# Antibody substitutions at the surface of argininosuccinate lyase

The target was argininosuccinate lyase from an Ignavibacteria bacterium.

Target sequence, possibly a single domain: MKKAFYLAVFAVLFFAASQEVSAQAAQDFTLVNQTGVSIYQLHVSPSDTKMWGDDVLASGVLNSGTQTGIVFSPANEVCLYDIKVTDKDGSSLYWTGVDLCKYAEITLYYDFDKAEGTATFK

Starting antibody Fv, numbered sequentially along each chain: VH: EVQLVESGGGLVQPGRSLRLSCAASGFSGFGNPMHWARQVPGKGLEWVSGISNSGAEKEYADSVKGRFAMSRDNAKNSLYLEMNSLRTEDTALYYCAKAGLSPQYKGYYYMAVWGQGTTVTVSS VL: DIQMTQSPSSLSASVGDRVTITCRASQSVESSLSWYQQKPGKAPKLLINSASTLQSGVPPWFSGSGSGTDFTLTISSLQPEDFATYYCQQNYKYPYTFGQGTKVEIK

In silico complex, binder last:
Amino acid sequence: MKKAFYLAVFAVLFFAASQEVSAQAAQDFTLVNQTGVSIYQLHVSPSDTKMWGDDVLASGVLNSGTQTGIVFSPANEVCLYDIKVTDKDGSSLYWTGVDLCKYAEITLYYDFDKAEGTATFK
Amino acid sequence: EVQLVESGGGLVQPGRSLRLSCAASGFSGFGNPMHWARQVPGKGLEWVSGISNSGAEKEYADSVKGRFAMSRDNAKNSLYLEMNSLRTEDTALYYCAKAGLSPQYKGYYYMAVWGQGTTVTVSS
Amino acid sequence: DIQMTQSPSSLSASVGDRVTITCRASQSVESSLSWYQQKPGKAPKLLINSASTLQSGVPPWFSGSGSGTDFTLTISSLQPEDFATYYCQQNYKYPYTFGQGTKVEIK
């Protein structure tokens, strides 16, 4: 039986100690915004679904040069997720098939001349 | 607020060429796919062409394929449509539009923001 | 190409009426369907994306439903500013075809 998926995002302090104290779902990660663009919506959902689900930031904004922790509810066996970030004007970047069981830090970049986003995974 | 302004329309004879421009203002975020659509006065809307955010991928309606060429300059936030071998049936109000990505479904796009259009009249 | 057929082509209605406009695709477009409003002399304005997702700033008396081939735009209580022509568009597969439009006129 598939369990209900919960994703809770809190404005957490920006240091490694909070990551070690958090509920340790395998999928927990830090999202680092280095795009030069403020992120107004963040969607994180399993790669095998067609739906994005709810905005993880709710009313928050992830400014360029800042980061946030993404915390998953426990007892989830899904590792592959799609990630979408959306700016104030509704324009988006996305990545598919991200292995959140393997990576715990994702840093996003954006090339304004090419209109292309890139990411690093650690 | 994003605004799109088309320009370059005018009166031309059949067989001639015209270049349309679309300038985006108030835009400071991620680049999006862009589209051209057209509307004959008093008639319905017709999709003309689309271009990816980088400009690498382009699609055209069959009625214009081989005659129209679309391009973009992301540094200038500008979209272009070069219209060659114009025909009387190309007479229309031409709109540019900025795509949006569905907040609900993965992979769905829509034409979110429209300019006010520029008129092209092809007549002998 | 995927044909989009709107019904009716035009209708007359009074302020406060419930208005229903339908759009049928010649093959499944899943939920990749948009609705636009166009007033005379103005550019189209997006009302609904993804069959049922209301755009920010669009009045709550607009709604969309359907999936696959059959879609409905509903105006639950028509307002004076809602007299316009409405278009559906499939965004599933190029070319992104529009319906022929539905003109909503004052009775």

All structures and binding outcomes here were predicted by computation, and none was measured in an assay.

## 1. VH N53E and P103D

In CDR-H2, VH N53 hydrogen-bonded to the backbone of target A115, while VH P103 in CDR-H3 only grazed target H43, W52, G53 and K84. The double substitution ranked better and became the working design.

VH E53 lost the hydrogen bond, but D103 lay against target H43 and formed a salt bridge with K84. This charge pairing probably supplied the gain, although neither substitution was tested alone.

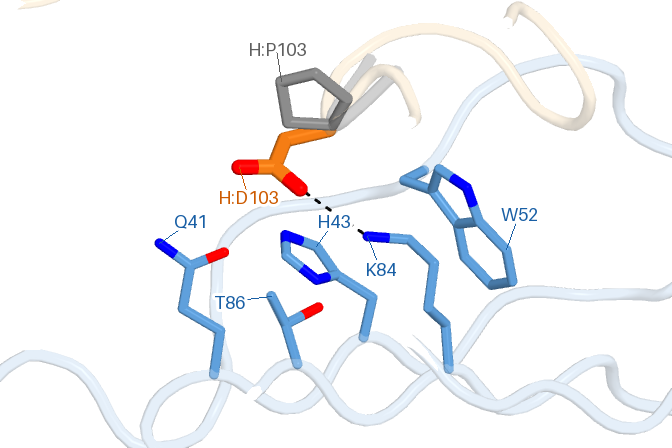
VH P103D near target H43, W52 and K84, with the old side chain gray, the new one orange and target residues blue. Dashes in these pictures mark polar contacts in a single prediction; the text counts only contacts that most of the models share.

## 2. VH D103P and VL N91Y

This variant restored proline in place of the salt-bridging VH D103 and replaced VL N91, a CDR-L3 residue with no consistent target contact. It ranked far worse.

Proline could not pair with target K84, and VL Y91 found no lasting partner on the target. The missing charge was a likely cause, though the tyrosine may have contributed.

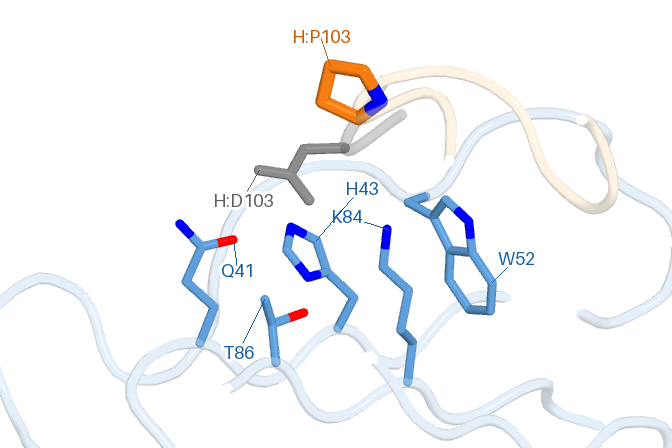
VH D103P near target H43, W52 and K84.

## 3. VH F30L and G31S

In CDR-H1, VH F30 nestled among target T35, V37, V85, D87, S91, S92, L93 and Y110, with backbone hydrogen bonds to D87 and S91. The backbone of VH G31 bonded to target Y110. The calculation strongly disfavored the pair.

VH L30 made no persistent contact, and S31 lost the bond to Y110. Leucine may have been too small for this largely hydrophobic pocket, though serine's share was unresolved.

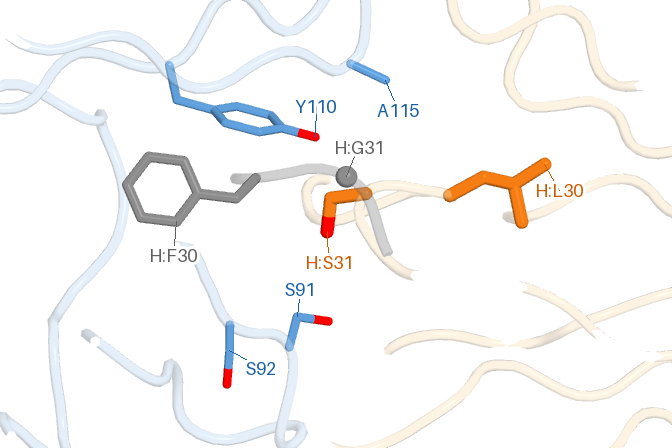
VH F30L and G31S near target S91, S92, Y110 and A115, with the old binder overlaid on the new pose.

## 4. VH G31Y and Q104F

VH G31 offered only its backbone bond to target Y110. In CDR-H3, VH Q104 touched target M51 and bonded backbone to backbone with W52. The variant was predicted to bind worse.

VH Y31 added contact with target Y110, F112 and A115. VH F104 met target W52, Y94 and T96 but lost the backbone bond, and the salt bridge from VH D103 disappeared. Disruption of CDR-H3 may have outweighed the added packing.

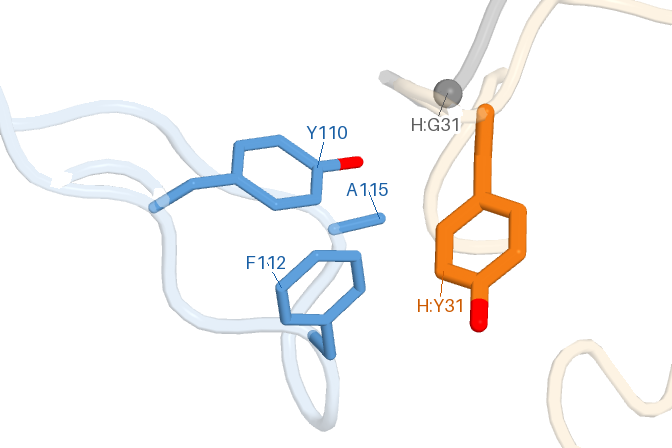
VH G31Y beside target Y110, F112 and A115.

## 5. VH G31F

Here only VH G31, with its backbone bond to target Y110, was replaced. Phenylalanine was predicted to stabilize the complex and joined the working design.

The bond survived, and the ring settled against target Y110, F112 and A115, probably burying hydrophobic surface that glycine left uncovered. This suggested that Q104F had been the liability in variant 4, although tyrosine's hydroxyl could not be excluded.

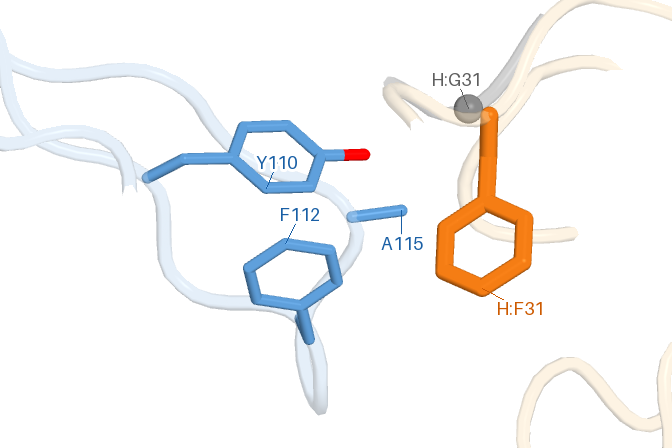
VH G31F beside target Y110, F112 and A115.

## 6. VH E53Q and L101I

VH E53 brushed target A115, and VH L101 in CDR-H3 rested against target K84, S92 and Y94. Together the substitutions were expected to reduce affinity sharply.

VH Q53 remained peripheral, I101 kept only glancing contacts, and F31 lost its packing with target Y110 and F112. Isoleucine branches closer to the backbone than leucine and may have fitted poorly, but the lost charge at VH 53 could also have mattered.

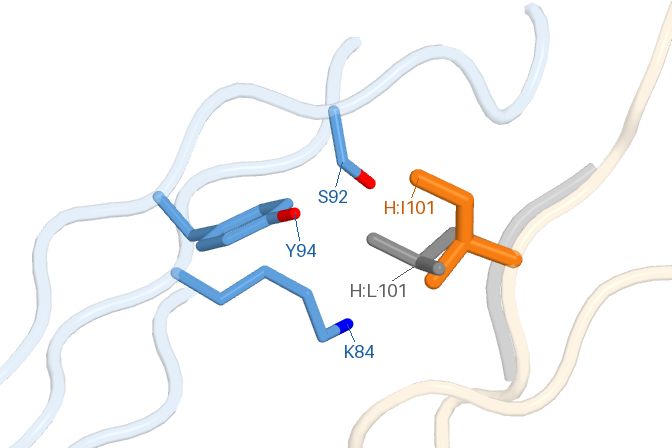
VH L101I near target K84, S92 and Y94.

## 7. VH F31L and D103E

VH F31 covered target Y110, F112 and A115, while VH D103 touched target H43 and paired with K84. The variant was predicted to destabilize the complex greatly.

VH L31 kept its backbone bond, but its side chain reached only A115. Despite its charge, the longer VH E103 formed no salt bridge. Both losses plausibly contributed.

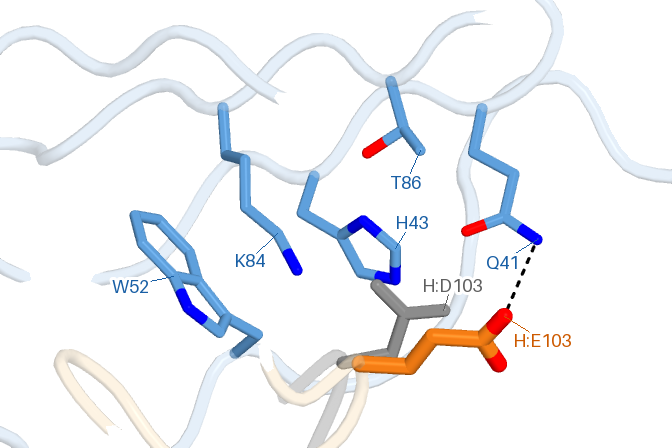
VH D103E near target H43, W52 and K84.

## 8. VH Y105L

VH Y105 in CDR-H3 leaned against target M51. With leucine there, the design ranked about the same, and tyrosine was retained.

VH L105 preserved the methionine contact, suggesting that it did not require an aromatic ring.

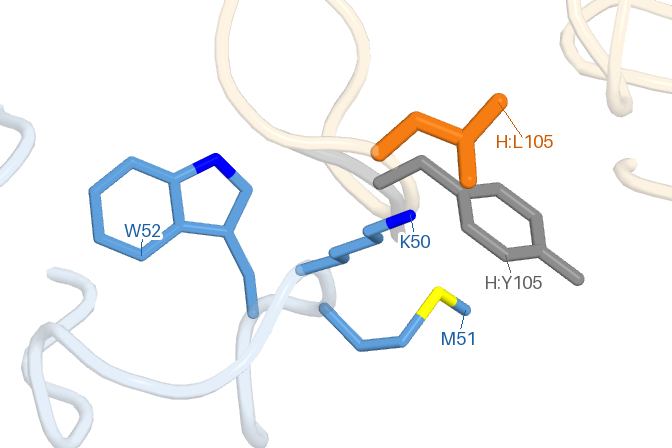
VH Y105L beside target K50, M51 and W52.

## 9. VH Y105F

This substitution removed just the hydroxyl from the VH tyrosine next to target M51. Predicted binding was essentially unchanged, and the working design again kept Y105.

Phenylalanine touched M51 too, so the hydroxyl appeared dispensable.

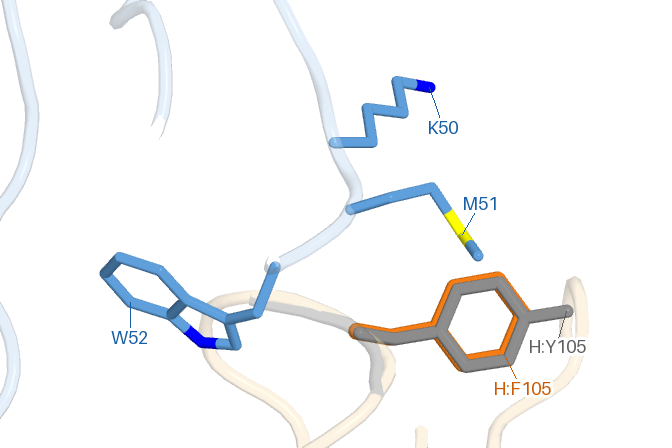
VH Y105F beside target K50, M51 and W52.

## 10. VH K106Y

VH K106 in CDR-H3 lay among target T49, K50, M51, W52 and D82. It hydrogen-bonded to target S45, T49 and the backbones of P46, T49 and K50, and formed a salt bridge with D82. Tyrosine was predicted to bind far worse.

The ring kept much of the packing and hydrogen-bonded to D82, but the salt bridge and other hydrogen bonds vanished. This oxygen-rich site apparently needed lysine's charged amino group.

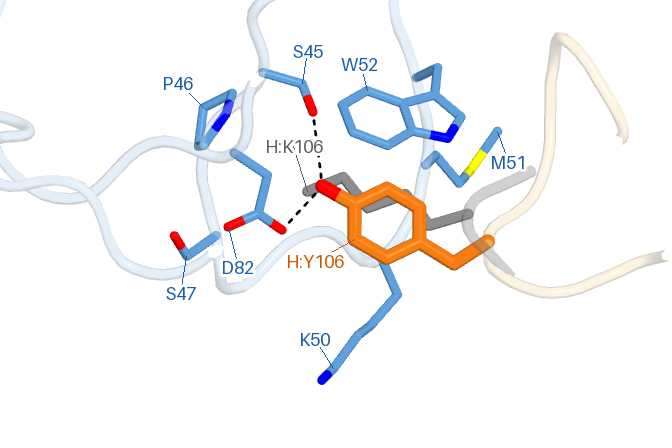
VH K106Y among target S45, P46, K50, M51, W52 and D82.

## 11. VH Y105G

Glycine removed the VH side chain that touched target M51. The result was a large predicted loss of affinity.

VH G105 only skimmed the target. Nearby, VH Q104 lost contact with target M51, and VH D103 with target H43. Since leucine and phenylalanine were tolerated, a hydrophobic side chain probably served both to cover M51 and to steady the loop.

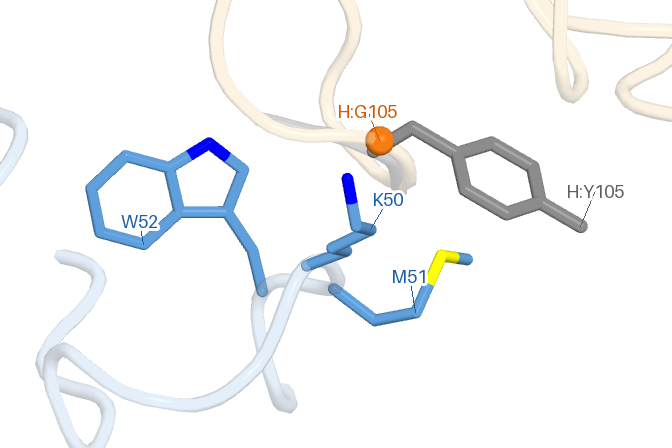
VH Y105G beside target K50, M51 and W52.

## 12. VH N32Q and G100L

VH N32 in CDR-H1 touched target S91, whereas VH G100 in CDR-H3 had no regular partner. The calculation favored this variant, and both substitutions entered the working design.

The longer VH Q32 kept the S91 contact and reached the backbone of target S92 with a hydrogen bond. VH L100 lay against target G90, whose lack of a side chain presumably left room. Either could have produced the gain.

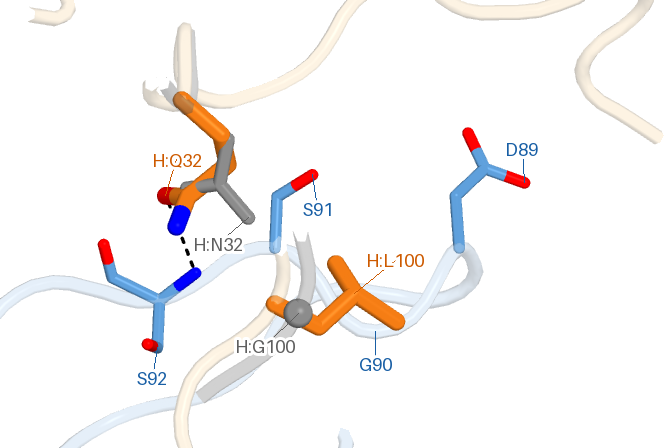
VH N32Q and G100L near target D89, G90, S91 and S92.

## 13. VH F30W and D103E

VH F30 occupied the pocket lined by target V37, V85, L93 and Y110, and VH D103 paired with target K84. Enlarging both was predicted to destabilize the complex.

VH W30 kept the original contacts and added target I39 and T86, while VH E103 again lost the salt bridge. Glutamate was the likelier culprit, though extra contacts did not show that tryptophan fitted better.

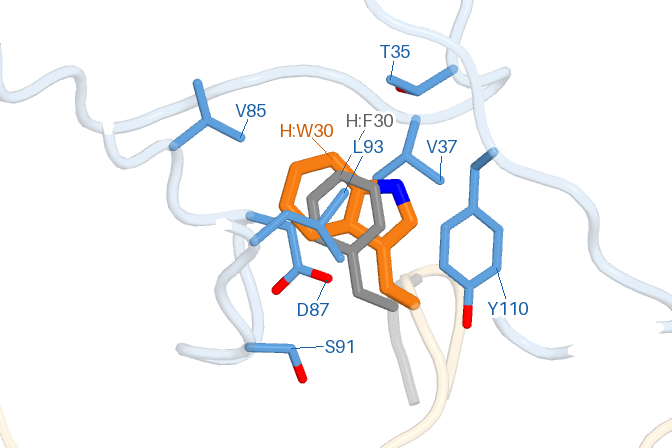
VH F30W among target T35, V37, V85, L93 and Y110.

## 14. VH S28W and S54E

Both serines were peripheral, with VH S28 in CDR-H1 grazing target V37 and D89, and VH S54 in CDR-H2 grazing target K114 and A115. The variant ranked worse.

VH W28 found no stable contact, and E54 formed no salt bridge with target K114. The contacts did not explain the decline.

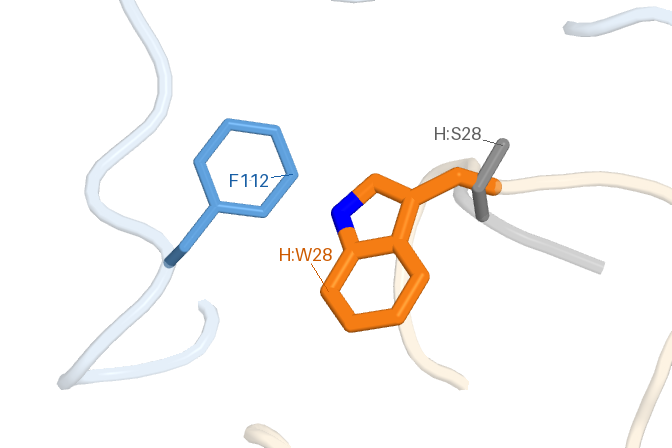
VH S28W, with target F112 nearby.

## 15. VH L101W and K106S

VH L101 rested against target K84 and Y94, and VH K106 held the polar network around target D82. This combination was strongly disfavored by the calculation.

The binder shifted, VH W101 kept only the Y94 contact, and VH S106 disengaged. Given variant 10, losing lysine probably explained much of the damage, though tryptophan's bulk may have added to it.

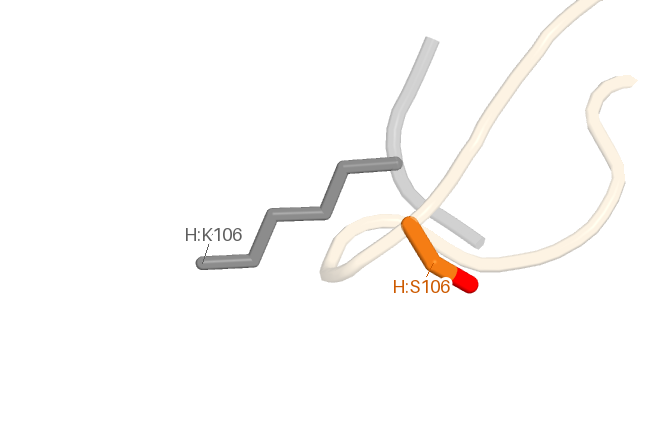
VH K106S, with the old binder overlaid on the new pose and no target residue close enough to draw.

## 16. VH F31L and D103E

The pair from variant 7 returned, now alongside VH Q32 and L100. VH F31 still covered target Y110, F112 and A115, and VH D103 still paired with target K84. The substitutions were expected to reduce affinity, though less severely than before.

This time VH L31 reached F112 as well as A115, perhaps softening the loss. Packing against Y110 and the salt bridge were again missing.

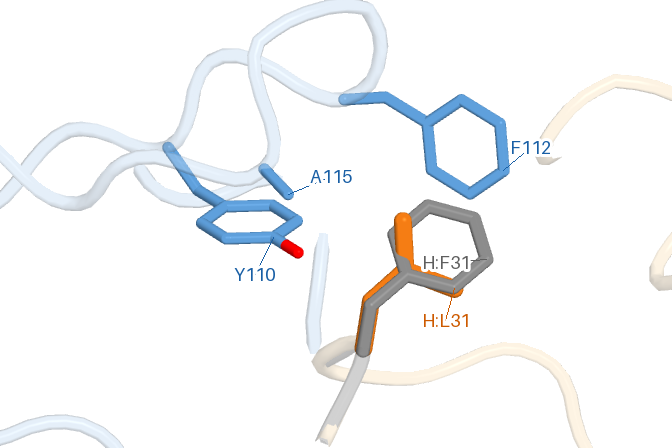
VH F31L beside target Y110, F112 and A115.

## 17. VH F30V and Q32E

VH F30 filled its hydrophobic pocket, while VH Q32 touched target S91 and bonded to the backbone of S92. The variant was predicted to bind far worse.

The pose moved, neither new residue held the target, and VH F31 lost its grip on target Y110 and F112. Valine was probably too small, and glutamate lacks glutamine's side-chain hydrogen-bond donor. Their effects could not be separated.

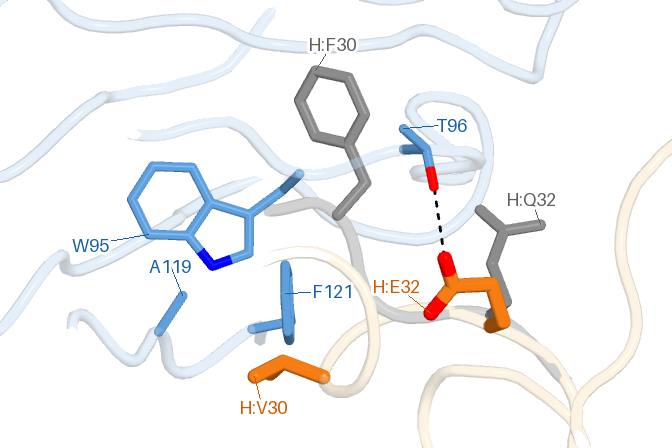
VH F30V and Q32E with target W95, T96, A119 and F121, and the old binder overlaid on the new pose.

## What the predictions favored

The best design was variant 12, which ranked far better than the start and had a confidently predicted interface. It carried VH G31F, N32Q, N53E, G100L and P103D, with VL unchanged.

Its sequence was: VH: EVQLVESGGGLVQPGRSLRLSCAASGFSGFFQPMHWARQVPGKGLEWVSGISESGAEKEYADSVKGRFAMSRDNAKNSLYLEMNSLRTEDTALYYCAKALLSDQYKGYYYMAVWGQGTTVTVSS VL: DIQMTQSPSSLSASVGDRVTITCRASQSVESSLSWYQQKPGKAPKLLINSASTLQSGVPPWFSGSGSGTDFTLTISSLQPEDFATYYCQQNYKYPYTFGQGTKVEIK

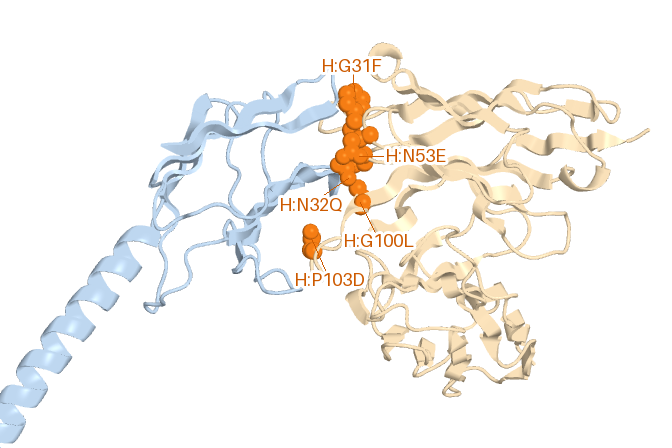
The final complex, with the target pale blue, the binder pale orange and side chains that differ from the start as orange spheres.

CDR-H1 and CDR-H3 carried the interface. In CDR-H1, the predictions favored phenylalanine at VH 30, in the pocket of target V37, V85, L93 and Y110, and at VH 31, against target Y110, F112 and A115. Glutamine at VH 32 and leucine at VH 100 were favored as a pair along target G90 to S92.

In CDR-H3, they favored lysine at VH 106 for target D82 and nearby oxygens, and a hydrophobic side chain at VH 105 for target M51. Evidence from paired substitutions also supported aspartate at VH 103 for target K84, and keeping VH L101 and Q104.

The clearest things to avoid were glycine at VH 105 and replacing VH K106. Smaller aliphatic residues at VH 30 or 31 and glutamate at VH 103 also appeared only in disfavored variants, though always with a second substitution.